The starting design was an 83-residue helical minibinder, modelled against a porin family protein from Flavobacteriaceae.

Target: MELTGKIGKSSFRYYVSGHPSSSLNSINFGINGDYYLNKTWSIQTGLLYQKMGGTTYNSEFKIDYVNIPFNMNWHFGKTKKWNLNFGIIQSFRTNNSMAQNILGATIKNTQTAINLGLGYRIKINNTIGILLDYQFLSGMNNVDKDEIYSIKNKGGNINLGTIIKI

Starting design: SLEKKIILIMNIGMYYFVIFLKYLATEERKEVKELIDNFDGGKGQDYYKFLKEEHFGNQIAEKVFSPIIVSAYEDILDLKKEL

Predicted structure:
């Protein structure tokens, strides 16, 4: 089993009926856990803080989420340094005061997203490693609670992490 | 065991998935059709043997994907030994 603490840069946009906003740049961070089924496959979960949303001309639309991913993680290459992870992220909104001031919309408490990520691992010793990864996230459901708009989040993260074998 | 067989099937799937990605990234579309037509006919093993002899090709995509395909098949062979 491995635990990975990671932090990185995020760039997200919201889409209103398929039309994108400008990007919102932010920081994401959290912890992943990987349970290995064998040398090539692990099940990945975690607890990560993630801002989504986007910008308009003079306004920011921020949705703060705690993300819980449920991913399969394929480790490949001769030394299994590379990984391709994919699955579903369940997001739980944490900001109440910010969500209504940007668009006037009431934002749902939850979001379901799909994710696809590519990671590269550098072994430091038998216990500690370094992770560099890139994650794509695409929201599947409308986050407008009243469904006046059709609002979906899409974006990606670039992260650096420390892997600890347990 | 059932668990090991499922993992083997997943690794076989990823082997063919990377072959498919290589074809999408290159101009070698006819091999995708052959793989589909001969799924149980052993073409996957023949392709591994061809690549194992370092017939990776010269395009950047070929140099990226060919080693991945080789190592993915070697993982399949290792999993079969456990059955």
């Amino acid at each position: 089993m491995e635990l990975t603490g990671k932090i990185g840069k995020s760039s997200f946009r919201y889409y209103v009926s398929g039309h994108p906003s400008s990007s919102l740049n932010s920081i994401n961070f959290g912890i992943n856990g990987d349970y290995y089924l064998n040398k090539t496959w692990s099940i990945q979960t975690g607890l990560l803080y993630q801002k989504m949303g986007g910008t308009t001309y003079n306004s920011e639309f921020k949705i703060d989420y705690v993300n819980i991913p449920f991913n399969m993680n394929w480790h490949f290459g001769k030394t299994k340094k590379w990984n391709l992870n994919f699955g579903i992220i369940q997001s739980f909104r944490t900001n109440n005061s910010m969500a209504q001031n940007i668009l006037g919309a009431t934002i749902k408490n939850t979001q379901t997203a799909i994710n696809l990520g590519l990671g590269y691992r550098i072994k430091i010793n038998n216990t500690i490693g370094i992770l560099l990864d890139y994650q794509f996230l695409s929201g599947m459901n409308n986050v407008d609670k009243d469904e006046i708009y059709s609002i979906k989040n899409k974006g990606g993260n670039i992260n650096l992490g420390t892997i600890i074998k347990i | 065991s059932l668990e090991k067989k499922i993992i083997l099937i997943m690794n076989i799937g990823m082997y063919y998935f990377v072959i498919f990605l290589k074809y999408l990234a290159t101009e070698e579309r006819k091999e995708v059709k052959e793989l589909i037509d001969n799924f149980d006919g052993g073409k996957g093993q023949d392709y591994y043997k061809f690549l194992k002899e370092e017939h990776f090709g010269n395009q950047i995509a070929e140099k990226v994907f060919s080693p991945i395909i080789v190592s993915a098949y070697e993982d399949i062979l290792d999993l079969k030994k456990e059955l």

On the binder's first helix, I7 lay against target N38, M10 against W41, M14 against W41 and W74, and V18 against W74, while N11 hydrogen-bonded to T40. On its second helix, I68 met target F76, S71 met G77, and D75 touched T40 and formed a salt bridge with K80. All structures and outcomes here were computed, not measured.

## Round 1: K49N

Binder K49, on the second helix, had no lasting contact with the target. With K49N made, the binder was predicted to bind better, and this became the working design. The asparagine made no lasting contact either, but binder M10 gained target M72, and N11 a hydrogen bond to W41. The effect was presumably indirect.

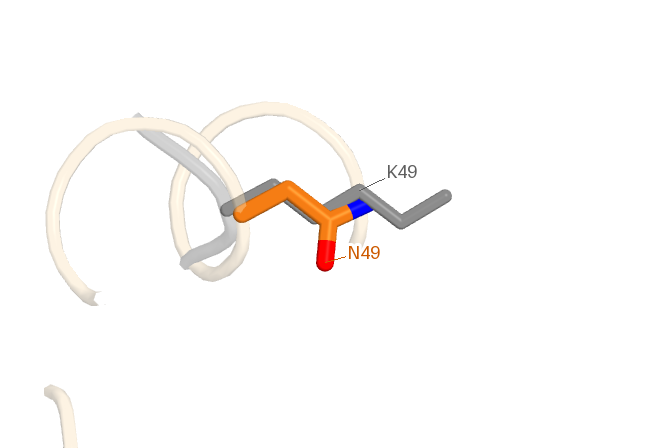
K49N, with the old side chain gray and the new one orange; target residues, blue in close-ups, are too distant to appear. Dashes in these pictures mark polar contacts in a single prediction; the text counts only contacts that most of the models share.

## Round 2: M14R/I68V

Binder M14 rested on target W41 and W74, and I68 on F76. M14R/I68V yielded a binder expected to grip far less firmly, and was dropped. No reliable pose emerged. Burying a charge among aromatic rings or shortening a hydrophobic contact could each have been responsible.

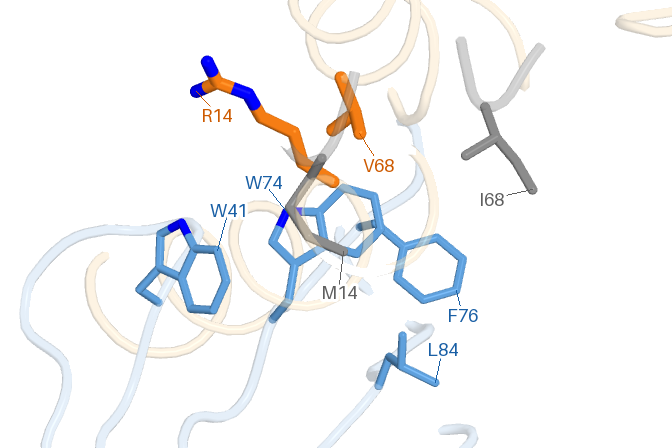
M14R/I68V laid onto the earlier pose, with target W41, W74, F76 and L84.

## Round 3: M14Y

M14Y was tried alone against the same target tryptophans; modelled binding dropped steeply, and methionine stayed. The variant could not be placed with confidence. A rigid ring with a polar tip probably fitted poorly where a flexible chain had moulded itself to the surface.

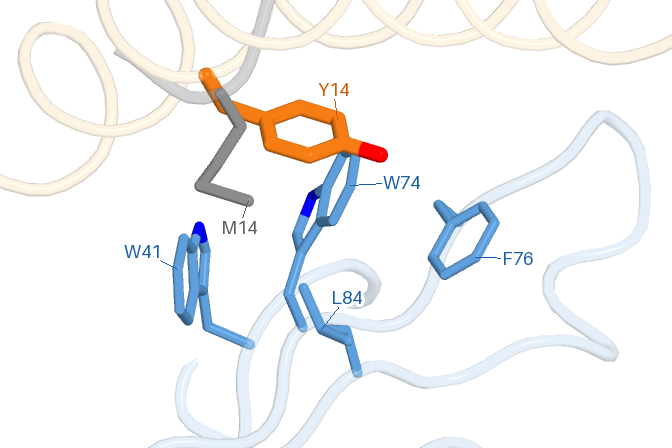
M14Y laid onto the earlier pose, with target W41, W74, F76 and L84.

## Round 4: K5E/V18L

On the first helix, K5 had no regular partner, whereas V18 touched target W74. With K5E/V18L made, predicted binding was far worse, and neither change was kept. The pose became uncertain. Leucine may have crowded W74, though the charge reversal could also have mattered.

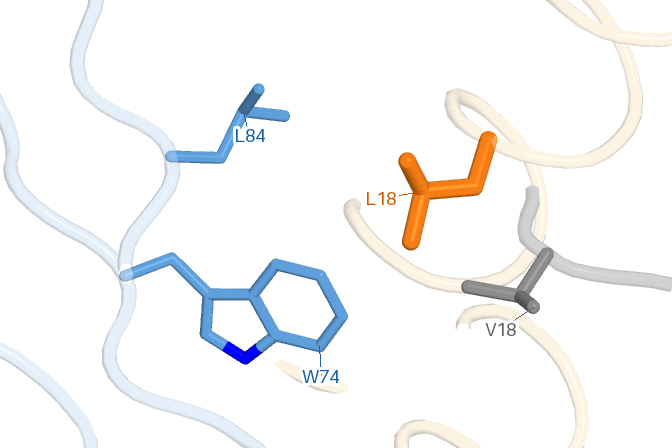
V18L with target W74 and L84.

## Round 5: I7E

Binder I7 lay against target L37 and N38. I7E yielded a binder predicted to hold far less firmly, and was discarded. It found no dependable pose, plausibly because glutamate gave up hydrophobic contact and was costly to strip of water.

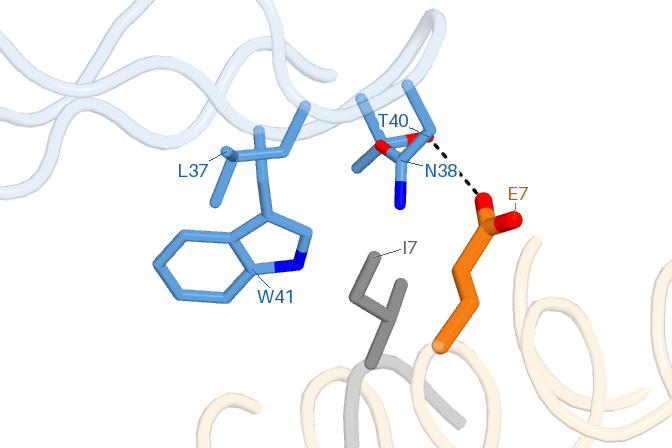
I7E with target L37, N38, T40 and W41.

## Round 6: M14I

M14I was tried beside target W41 and W74; computed binding fell sharply, and the working design stood. No convincing pose remained. Isoleucine is hydrophobic but shorter and branched near the backbone, so, taken with tyrosine and arginine, it suggested a need for a side chain at once long, flexible and nonpolar.

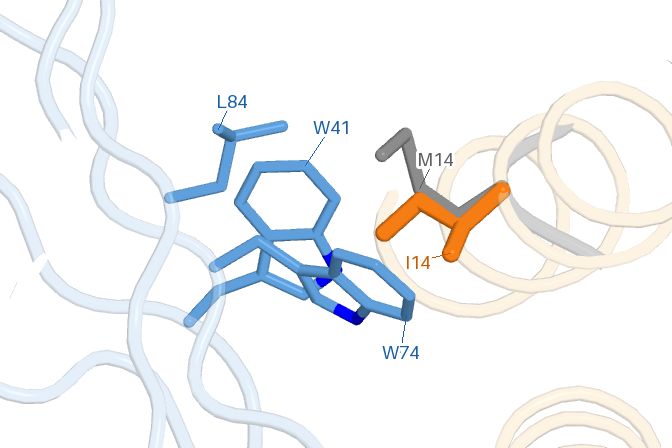
M14I laid onto the earlier pose, with target W41, W74 and L84.

## Round 7: V32T/G57K

Neither V32 on the first helix nor G57 on the second consistently touched the target. With V32T/G57K made, the binder was predicted to bind better, and both changes were kept.

K57 only grazed target Y134, but the pose shifted. Binder N11 traded its hydrogen bond to target T40 for one to W74, M14 reached F86, and L21 reached L116, while M10 left M72 and S71 left G77. This reseating may explain the gain, which could not be assigned to either change.

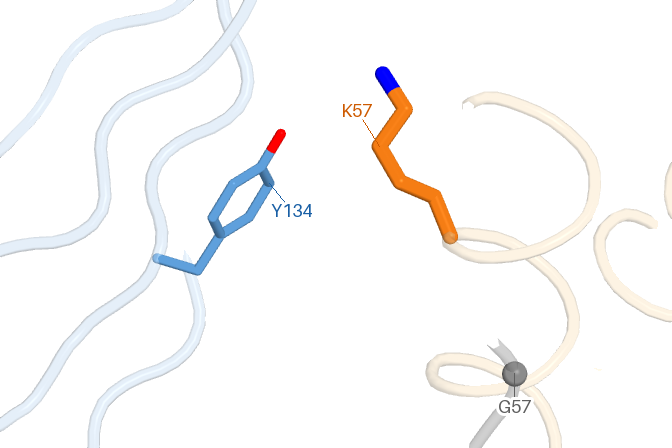
G57K with target Y134, the old binder laid onto the new pose.

## Round 8: L21M/F50A

Binder L21 touched target L116, and F50, on the second helix, leaned on R13 and P20. L21M/F50A yielded a far weaker predicted grip and was set aside. The binder had no trustworthy placement. Losing a ring suited to stacking on arginine and proline seemed the likelier cause, although L21M was not excluded.

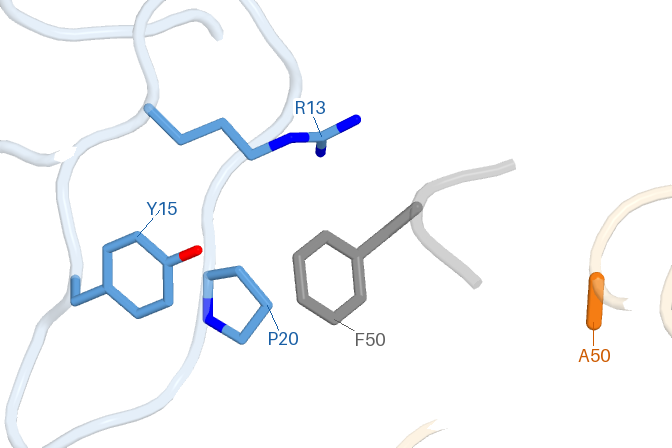
F50A laid onto the earlier pose, with target R13, Y15 and P20.

## Round 9: K57Y

K57Y was tried where the lysine brushed target Y134; modelled binding dropped heavily, so lysine remained. The pose was no longer well defined, a loss that so marginal a contact did not explain.

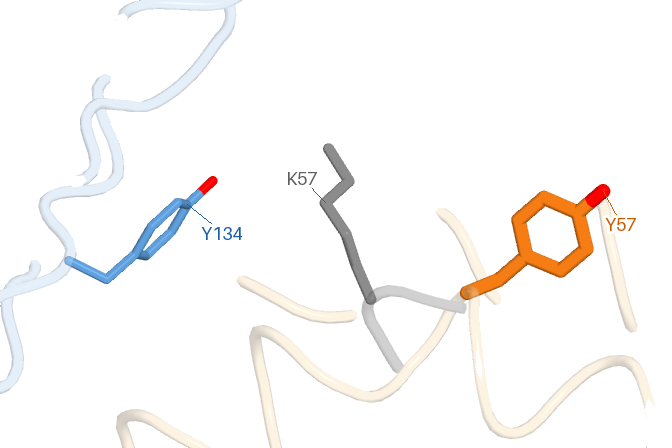
K57Y laid onto the earlier pose, with target Y134.

## Round 10: F50A/S71T

Binder F50 covered target R13 and P20, and S71 now sat against F76. With F50A/S71T made, the binder was expected to bind far worse, and the pair was dropped. No reliable pose appeared. Its recurrence from round 8 cast suspicion on F50A, without isolating it.

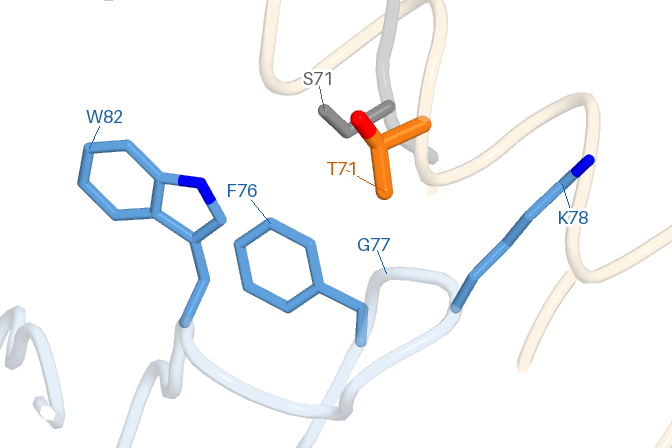
S71T with target F76, G77, K78 and W82.

## Round 11: L21I/E53T

Binder L21 met target L116, and E53, on the second helix, formed a salt bridge with R13. L21I/E53T yielded a binder computed to grip far less firmly, and was not retained.

Neither new residue held a contact. The pose moved, restoring starting contacts with target T40 and G77, while binder N11 lost its hydrogen bond to W74, D46 lost one to S22, and M14 left F86. Either change might have released an anchor.

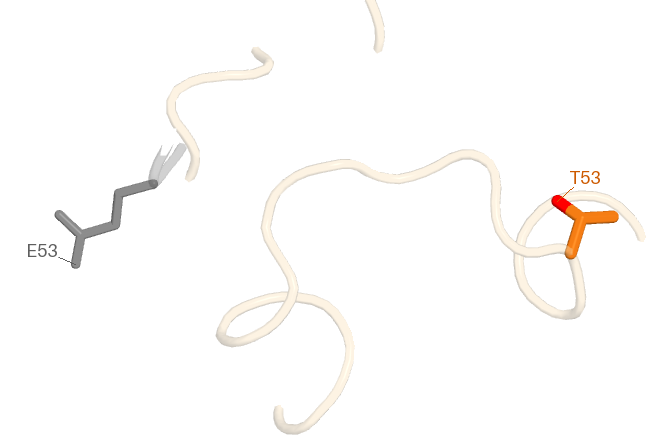
E53T, the old binder laid onto the new pose, with no target residue near enough to draw.

## Round 12: S71V

S71V was tried where serine touched target F76; modelled binding rose, and valine entered the working design. It kept that contact, while binder N11 settled against target W74, F17 gained L116, and D46 lost its hydrogen bond to S22. Valine's methyl groups probably suited the aromatic ring better than a hydroxyl, which the threonine of round 10 had retained.

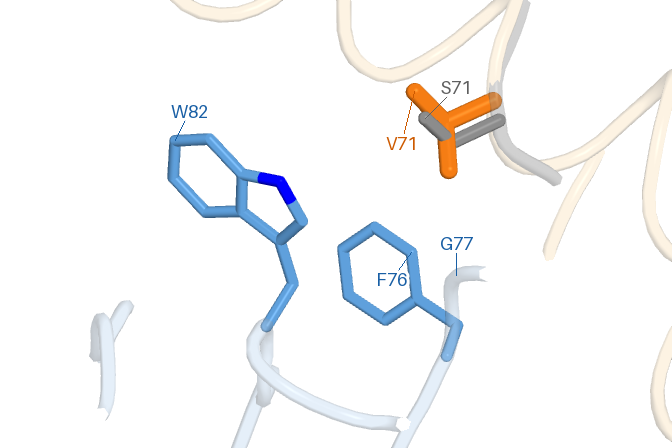
S71V with target F76, G77 and W82.

## Round 13: D46E/V71A

On the second helix, D46 now only skimmed target S22, and V71 rested on F76. With D46E/V71A made, predicted binding was far worse, and the working design stood. The variant lacked a credible pose. Alanine may have been too small to cover F76, though this round alone could not separate the changes.

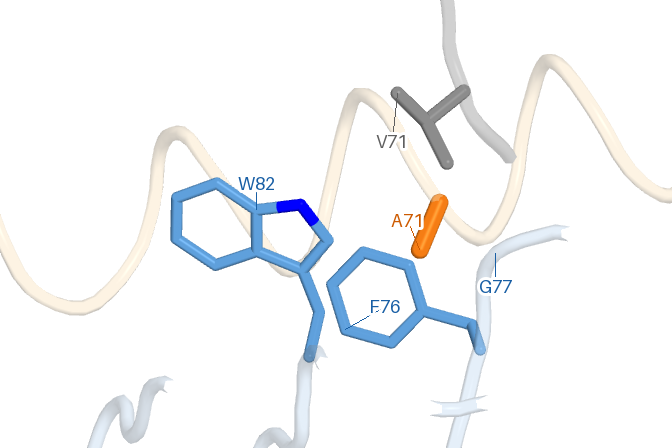
V71A laid onto the earlier pose, with target F76, G77 and W82.

## Round 14: E53T

Binder E53 still paired with target R13. E53T alone yielded a binder predicted to grip far less firmly, and glutamate stayed. No settled pose was found, presumably because threonine had neither the charge nor the reach for the salt bridge. This change could thus have sufficed for the loss in round 11.

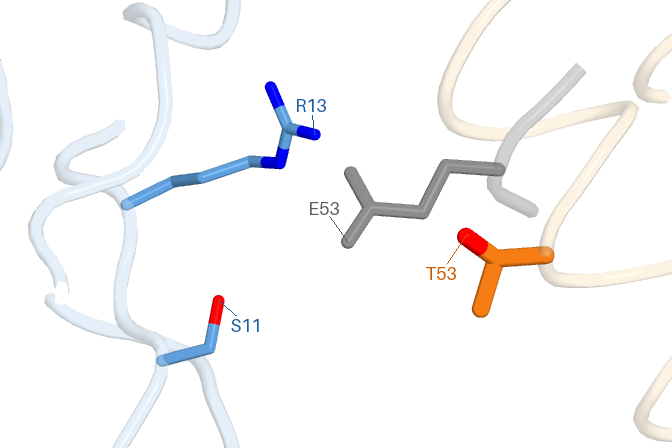
E53T with target S11 and R13.

## Round 15: D46E

D46E was tried alone at the glancing contact with target S22; modelled binding held about steady, and the change was not adopted. The longer glutamate hydrogen-bonded to S22, but binder M14 lost target L84, perhaps cancelling the benefit. This pointed to V71A as the damaging change in round 13.

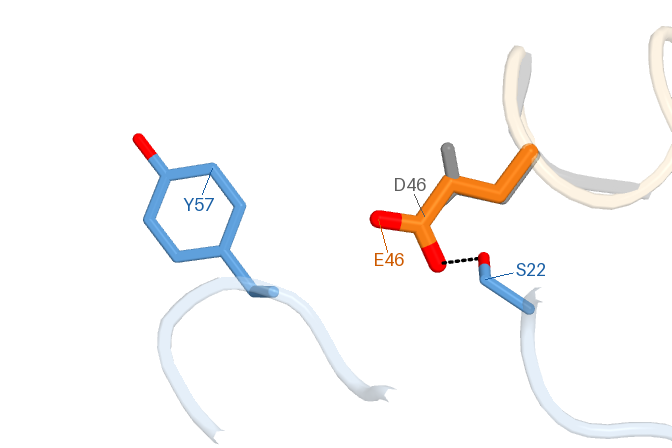
D46E with target S22 and Y57.

## The final design and the target's preferences

The best design came from round 12. It carried V32T/K49N/G57K/S71V and was predicted to bind far better than the start, with a confidently modelled interface.

Final design: SLEKKIILIMNIGMYYFVIFLKYLATEERKETKELIDNFDGGKGQDYYNFLKEEHFKNQIAEKVFSPIIVVAYEDILDLKKEL

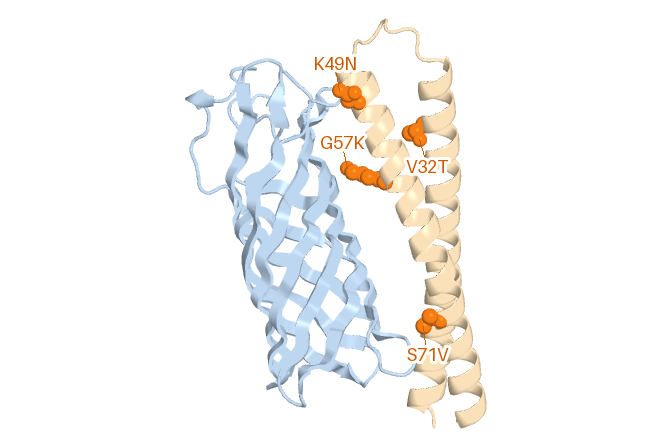
The final complex, target pale blue and binder pale orange, with side chains that differ from the start as orange spheres.

The predictions favored closely fitted nonpolar side chains over the target's aromatic strands. On the binder's first helix, flexible M14 spanned target W41, W74, L84 and F86. Around it, binder I7 met N38 and T40, M10 met W41, F17 and L21 covered L116, and N11 hydrogen-bonded to W74.

On the second helix, they favored valine at 71 against target F76, alongside I68, and glutamate at 53 opposite target R13. A ring at binder position 50, covering target R13, Y15 and P20, probably mattered too. Binder D75 hydrogen-bonded to the backbone of target G77 and D78 paired with K78, though neither was varied. Positions with little or no contact also helped, apparently by adjusting how the helices sat.

The predictions disfavored a ring or an early branch at binder position 14, an acid at 7, loss of the acid at 53 and, on less direct evidence, trimming 50 or 71 to alanine.